Biochemist: Which surface of the target, a lactoylglutathione lyase-like lyase from Gammaproteobacteria, does this nanobody cover? Here are the sequences.

Target: MLEKFDLTHVHHVNLLVRDLESAKRAYRAKFNIDFIDESLPSRGVLTSRFRVGESWLVLVQPISEGEPMRQLRERGEGLFLLSLGVAQAEDAVPVSFHDDSHTAGELWEVRDGISGWRIVDFEVAGEPKGQLQLAFPQTD

Starting nanobody: QVQLQESGGGLVQPGGSLRLSCAASGDTFSLTIEGWYRQSPGKQRELVATIVRSGTTHHVYSVKGRFTISRENAKNAWYLQMNSLKPEDTGVYYCHAVDDKLDFSWGQGTQVTVSS

Folding the sequences together gives this model.
Amino acid sequence: MLEKFDLTHVHHVNLLVRDLESAKRAYRAKFNIDFIDESLPSRGVLTSRFRVGESWLVLVQPISEGEPMRQLRERGEGLFLLSLGVAQAEDAVPVSFHDDSHTAGELWEVRDGISGWRIVDFEVAGEPKGQLQLAFPQTD
Amino acid sequence: QVQLQESGGGLVQPGGSLRLSCAASGDTFSLTIEGWYRQSPGKQRELVATIVRSGTTHHVYSVKGRFTISRENAKNAWYLQMNSLKPEDTGVYYCHAVDDKLDFSWGQGTQVTVSS
């Protein structure tokens, strides 16, 4: 029986931006970057990401009402979400996470992120809700 | 403050075409995102298409290839060309805009009905 997840790396960090093309120009003015664009209008965002070592930085422009737009409105541009990679597959739920429900009746919900990433939200006591995520290993 | 007015809705047979127009007045220089939503009977309002400040357009999968959003900055207007219409496209279509404070503005809606 799995007791705890093993963290492997920072998988990705999301950065909210008001204008994706302006942000990309600003980054390219300082760094050599190969951006990968992903337009997901049905999810209310435009994204562009690049690799830094084992991690991804993801620029996110909200284009419709939803949580990313609300966060941009309330907090402005900047860091929005930290996703931590784990060694275990998504179907292995550790004992340490069995009591982490913060809403009665809510289920552990692994979902698709951008790029087909498999992700789930989690919370740590004393940290802001909705800013922490786990990313599961991709199957090759 | 921005005021939005839709036009161009109506009744059309399946396979037909309509062009919706949105005219904006007021503080139109503050707008950063323009677009179209629709609401089918008994359903929530859903995004159809957007155009961002750079002029890049985005369409949801269900309308891609059939609908085209465009913008005419000189007239403070944007459009939705709807081709190959299907009965499931029936609904009230709303133009919308997002300003530089990220506040949404909405038009009053225009009915599109696709029926034999």

Structural biologist: It covers a hydrophobic patch with polar edges. Numbering sequentially along each chain, not by an antibody scheme, binder Ile33 in CDR1 meets target Ile63, while Val52 and His58 in CDR2 cover target Ser39, Pro41 and Leu46. In CDR3, Asp100, Leu102 and Phe104 span target Arg18, Ser64, Glu65, Met69, Leu72 and Arg73. All structures and outcomes here are computed predictions, and real binding may differ.

Biochemist: Does the binder gain or lose affinity with H58Y+V98I?

Structural biologist: It gains predicted affinity and becomes the current lead. Tyr58 gives up histidine's hydrogen bond to target Ser39 and its contact with Leu46, but rests against Ser39, Pro41 and Ile63. Ile98 grazes target Ile63 and Met69, where valine made no lasting contact, and binder Thr50 now meets Ile63. Neither edit can take the credit alone.

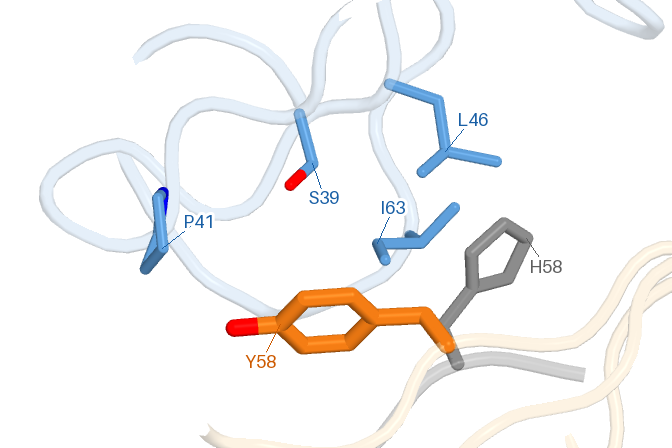
H58Y beside target Ser39, Pro41, Leu46 and Ile63, with the old side chain gray, the new one orange and target residues blue. The close-ups each come from a single predicted structure, whose polar contacts are dashed; the discussion ignores those that don't recur across predictions.

Biochemist: Is R53N+I98M+L102E a downgrade from the current lead?

Structural biologist: Yes, a predicted downgrade, with no reliable placement on the target. Binder Arg53 and Ile98 made only light contacts, whereas Leu102 lay against target Arg18, Met69, Leu72 and Arg73. Burying a charge there may be costly, though the edits aren't separated.

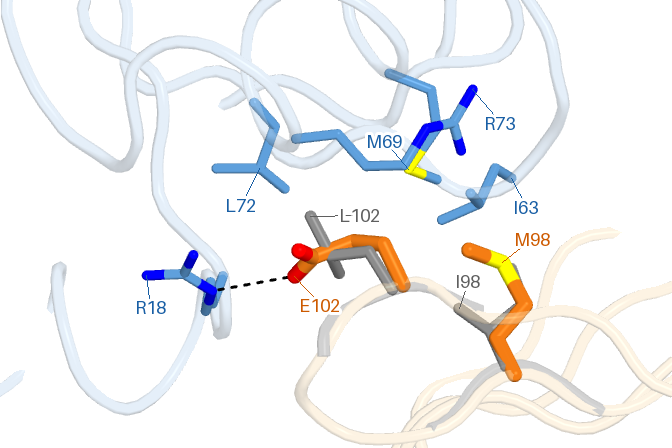
L102E and I98M near target Arg18, Ile63, Met69, Leu72 and Arg73.

Biochemist: Is the F104S variant worse at binding?

Structural biologist: No, it's predicted to be better, and becomes the current lead. Phenylalanine lay across target Ser64, Glu65 and Met69, while serine hydrogen-bonds to Glu65 and Arg73. Binder Tyr37 gains a hydrogen bond to the target's Glu65 backbone, and binder Leu47 and Val52 reach target Ser64 and Ile63, though some packing elsewhere is lost. A small polar residue may let the framework settle closer.

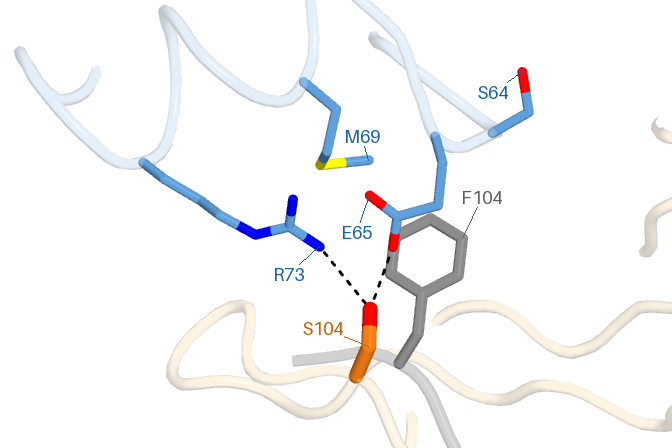
F104S near target Ser64, Glu65, Met69 and Arg73.

Biochemist: What does L102N do to affinity?

Structural biologist: It loses a great deal in the prediction, and the binding mode becomes uncertain. Leucine nestled against target Arg18, Leu72 and Arg73, with a backbone hydrogen bond to Arg73. Asparagine is similar in size but polar, suggesting that this site wants a hydrophobic partner for the target's leucine and arginine stems.

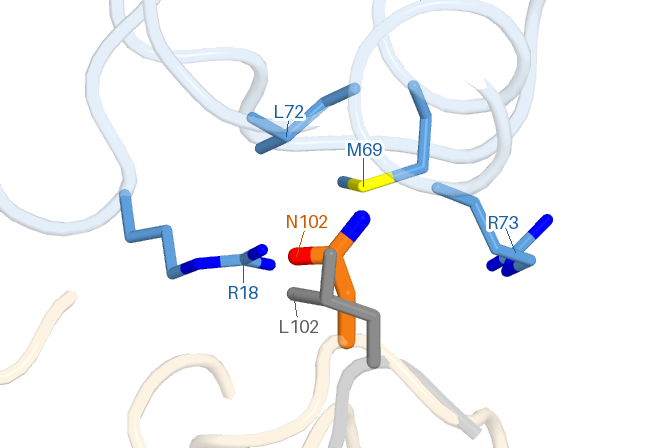
L102N near target Arg18, Met69, Leu72 and Arg73.

Biochemist: Should V52M+L102E count as a downgrade?

Structural biologist: Yes, a large predicted one, with no dependable pose. It replaces the valine against target Leu46 and Ile63 as well as binder Leu102. Glutamate might look attractive beside the target's arginines, but nothing here suggests that charge can substitute for packing.

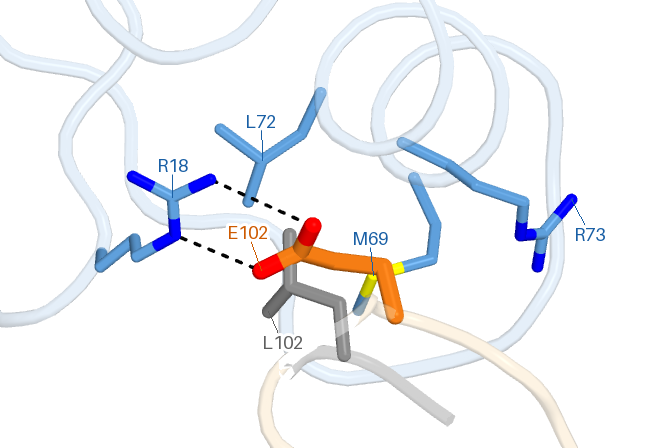
L102E near target Arg18, Met69, Leu72 and Arg73.

Biochemist: Does S54Y+L102D bind less well?

Structural biologist: Yes, it's predicted to be far worse, and its contacts can't be assigned. Binder Ser54 only skimmed target Glu21, so losing Leu102 is the likelier cause, although the bulky tyrosine could contribute.

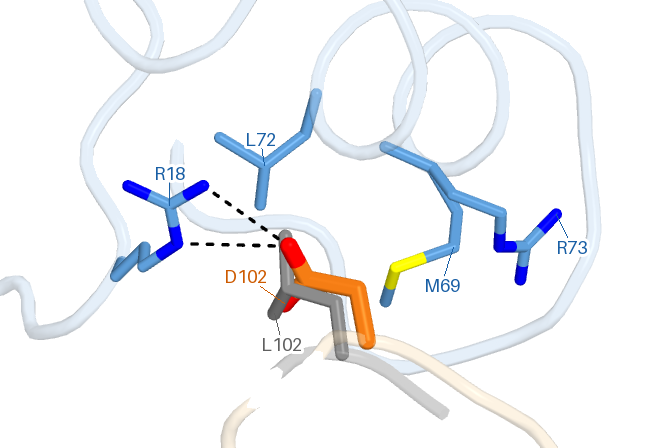
L102D near target Arg18, Met69, Leu72 and Arg73.

Biochemist: Does the reversal Y58H gain or lose affinity?

Structural biologist: It gains predicted affinity and is carried forward. Histidine keeps tyrosine's contacts with target Pro41 and Ile63 while recovering Leu46 and the hydrogen bond to Ser39. Binder Leu47 and Val60 also close onto target Pro41. The smaller ring seems to fit better, hinting that V98I supplied the first step's gain.

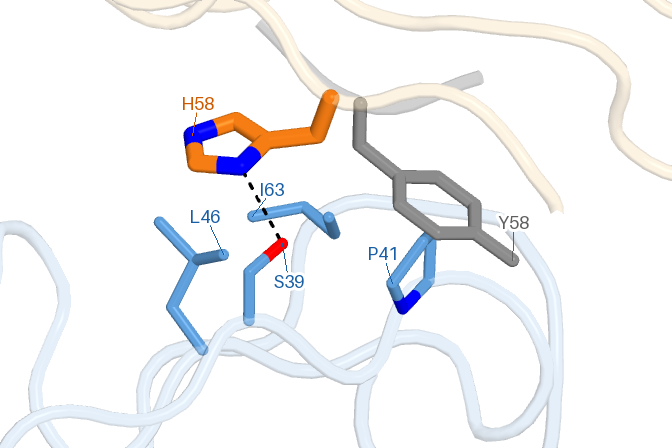
Y58H near target Ser39, Pro41, Leu46 and Ile63.

Biochemist: Would you call I33R+I98Y+L102E a downgrade?

Structural biologist: Yes, a severe one as modelled, leaving no trustworthy complex. Binder Ile33 covered target Ile63, binder Ile98 met target Met69, and Leu102 filled the site by target Leu72. Charge or bulk at all these hydrophobic contacts probably disrupts the fit, but the blame can't be divided.

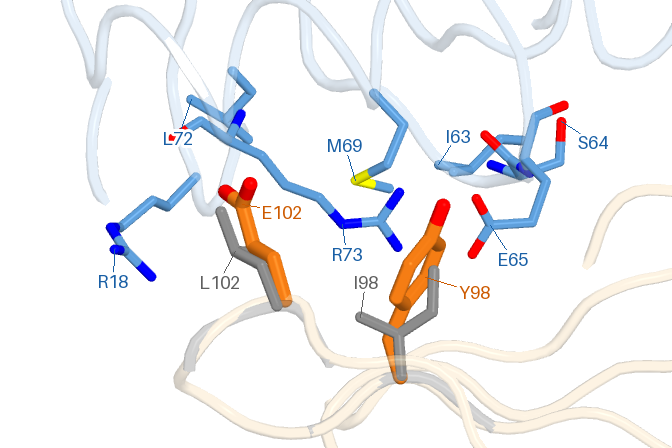
L102E and I98Y laid onto the earlier design's pose, near target Arg18, Ile63, Glu65, Met69, Leu72 and Arg73.

Biochemist: Is I98K alone worse than the current lead?

Structural biologist: Yes, far worse by prediction, with no settled pose. Isoleucine leaned on target Met69. Lysine presumably puts a charge where nonpolar packing is needed, despite target Glu65 lying nearby.

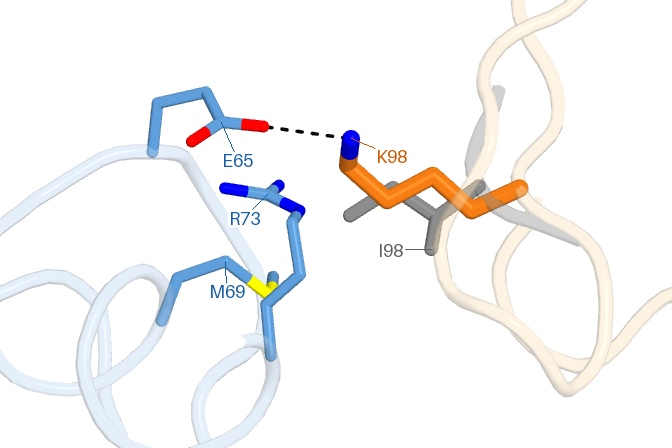
I98K near target Glu65, Met69 and Arg73.

Biochemist: Which way does affinity move with V52T+T56G+H58D?

Structural biologist: Predicted affinity drops sharply. Asp58 keeps none of histidine's contacts, and binder Leu47 leaves target Pro41. Thr52 rests on target Ile63, which valine only brushes in the current lead, and position 56 has no stable contact either way. Losing the histidine seems the main cost.

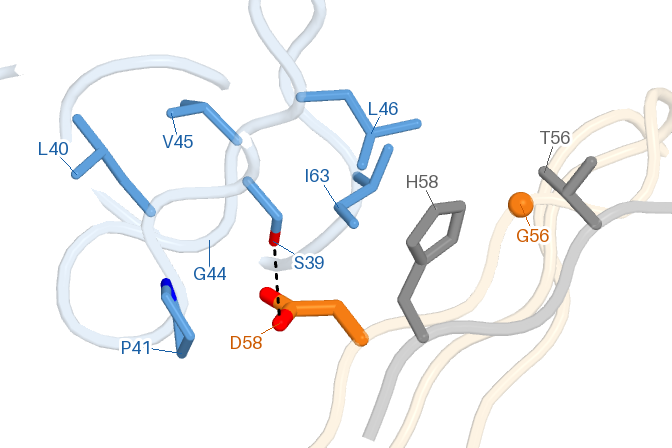
H58D and T56G near target Ser39, Pro41, Leu46 and Ile63.

Biochemist: Is D100E a downgrade?

Structural biologist: No, essentially a lateral move in the prediction, so the current lead stays. Both residues make a backbone hydrogen bond with target Arg18, which may explain why side-chain length matters little.

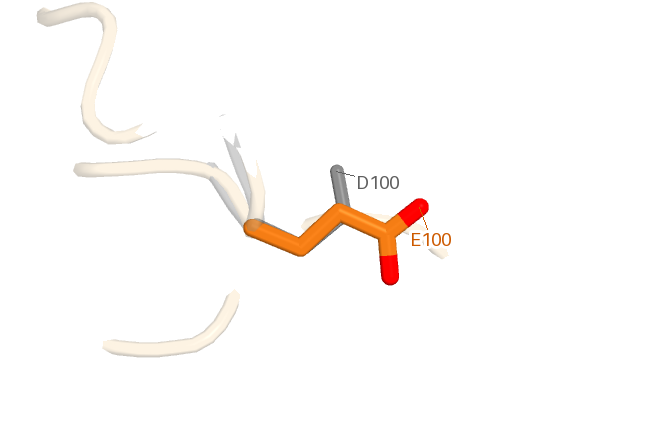
D100E, with no target residue close enough to be drawn.

Biochemist: Is T50S+H58N+S104N worse at binding?

Structural biologist: Yes, it's expected to be much worse. Position 50 still just grazes target Ile63. Asn58 keeps the hydrogen bond to target Ser39 but loses Leu46, and Asn104 bonds to target Glu65 but no longer Arg73. Although binder Thr56 picks up Leu46, binder Leu47 and Val60 leave target Pro41, and binder His96 loses its bond to Glu65. These losses probably add up.

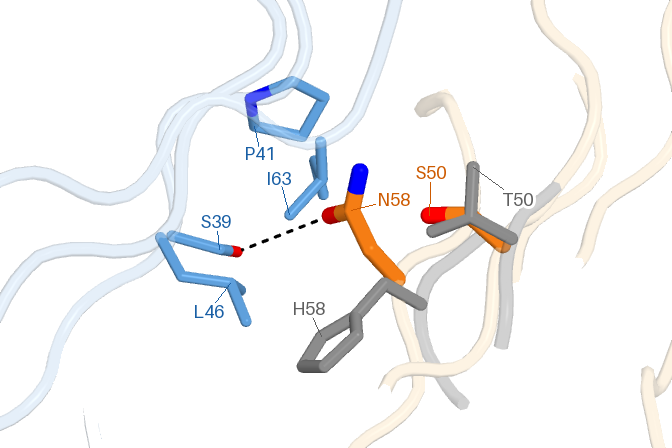
H58N and T50S near target Ser39, Pro41, Leu46 and Ile63.

Biochemist: Does H58Y+D100E gain or lose affinity?

Structural biologist: It loses predicted affinity. Glu100 preserves the backbone bond with target Arg18, but Tyr58 gives up target Ser39 and Leu46, and binder Leu47 and Val60 come away from Pro41. Since D100E alone is neutral, tyrosine is the likely cause.

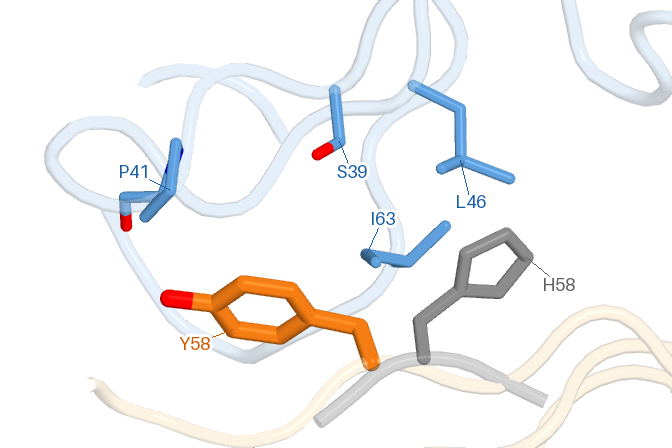
H58Y near target Ser39, Pro41, Leu46 and Ile63.

Biochemist: Should I consider E34Q+T56S+D100E a downgrade?

Structural biologist: No, a predicted upgrade, and it becomes the current lead. Binder positions 34 and 56 have no persistent target contact before or after, and Glu100 keeps the same bond with target Arg18. The contacts don't explain this gain.

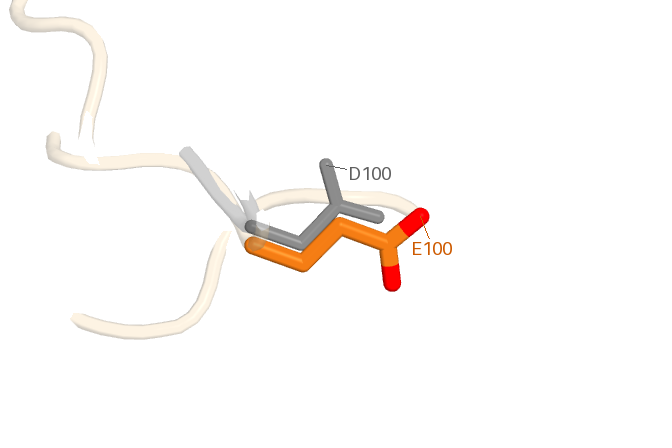
D100E, with no target residue near enough to show.

Biochemist: Does T50I+V52A+L102Y bind less well?

Structural biologist: Yes, far less well in the prediction, with no credible placement. Binder Thr50 and Val52 both met target Ile63, with Val52 also on Leu46. Reshaping that pair while enlarging binder Leu102 may spoil the fit in both regions.

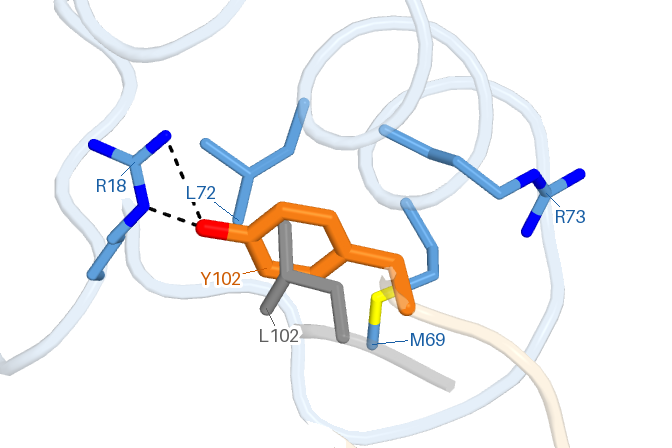
L102Y near target Arg18, Met69, Leu72 and Arg73.

Biochemist: What happens to affinity with T50W+L102W?

Structural biologist: Computed affinity falls steeply, and the pose is unresolved. Tryptophan may be too large for threonine's place on target Ile63, for leucine's by target Leu72, or for both.

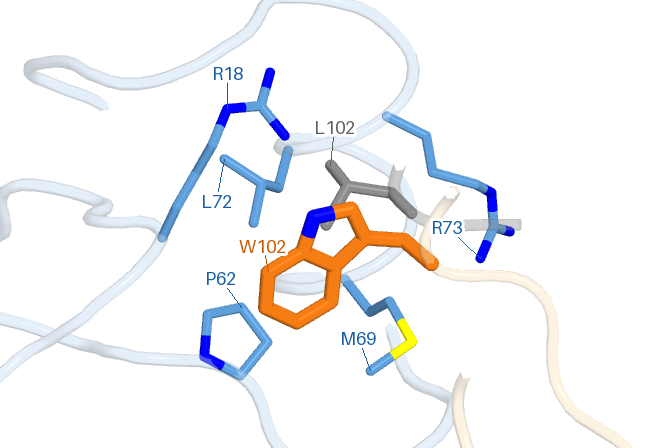
L102W near target Arg18, Pro62, Met69, Leu72 and Arg73.

Biochemist: Is S54D+L102Y+S104G a downgrade?

Structural biologist: Yes, a predicted downgrade. Tyr102 is accommodated here, touching target Arg18, Met69 and Leu72 and hydrogen-bonding to the Arg18 backbone. But Gly104 loses serine's bonds to target Glu65 and Arg73, Asp54 brings a like charge near target Glu21, and binder Glu100 loses its bond with Arg18. Any of these could contribute.

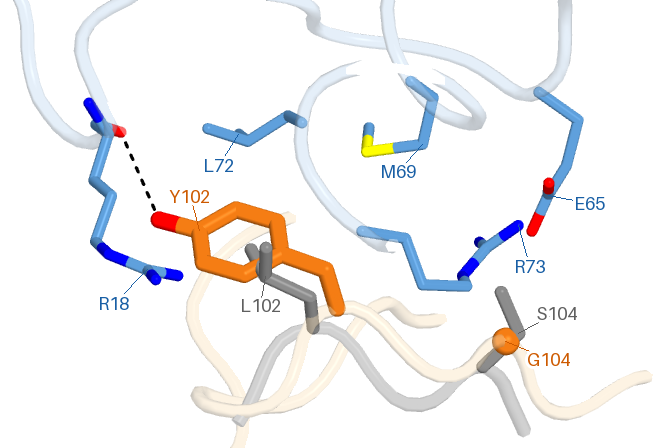
L102Y and S104G near target Arg18, Glu65, Met69, Leu72 and Arg73.

Biochemist: Is V52N worse at binding?

Structural biologist: Yes, it's predicted to be far worse, with no well-defined complex. Valine sat against target Leu46 and Ile63, and a polar amide probably suits those hydrocarbon side chains poorly.

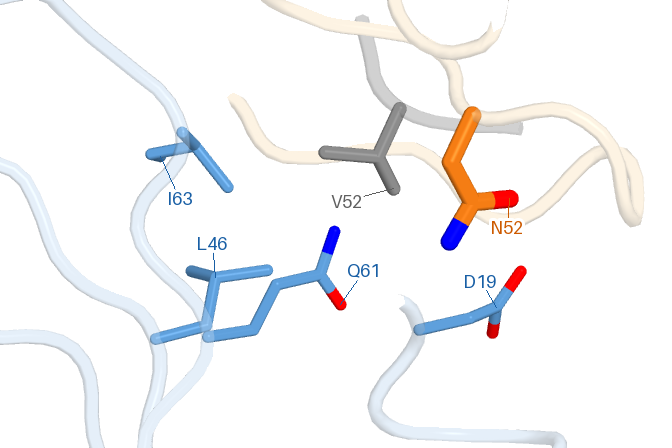
V52N near target Asp19, Leu46, Gln61 and Ile63.

Biochemist: Which design comes out best overall?

Structural biologist: The one carrying E34Q+T56S+V98I+D100E+F104S. It is predicted to be far better than the start, with a confidently modelled interface.

Its sequence is: QVQLQESGGGLVQPGGSLRLSCAASGDTFSLTIQGWYRQSPGKQRELVATIVRSGSTHHVYSVKGRFTISRENAKNAWYLQMNSLKPEDTGVYYCHAIDEKLDSSWGQGTQVTVSS

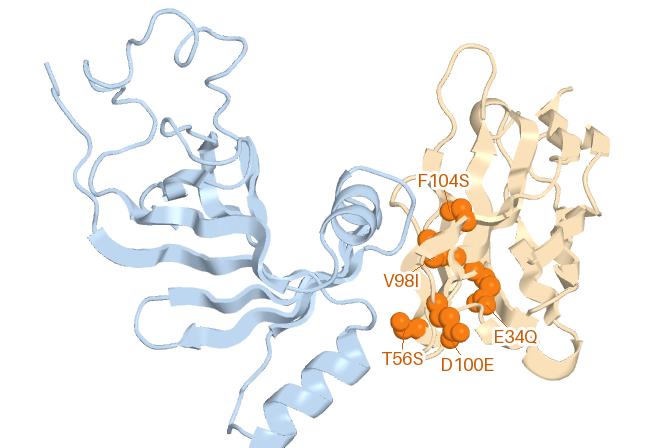
The whole final complex, with the target pale blue, the binder pale orange and side chains that differ from the start as orange spheres.

Biochemist: So what does this target want from a binder?

Structural biologist: The predictions favor moderately sized hydrophobic side chains on its nonpolar patches: binder Leu102 against target Arg18, Leu72 and Arg73, Ile98 on target Met69, and Val52 on target Leu46 and Ile63, with binder Ile33 and Thr50 also covering Ile63.

At the edges they favor compact hydrogen-bonding residues. Binder His58 combines packing with a bond to target Ser39, and Ser104 bonds to target Glu65 and Arg73. Binder Tyr37, His96 and Trp106 also gather around Glu65, while binder Leu47 and Val60 cover target Pro41.

The clearest things to avoid in the binder, each isolated by a single edit, are asparagine at 52 or 102, lysine at 98, tyrosine at 58 and phenylalanine at 104. Acidic or aromatic residues at 102 also fare poorly, though they appear only alongside other edits. A nearby target charge is not enough reason to trade a hydrophobic contact for the opposite charge.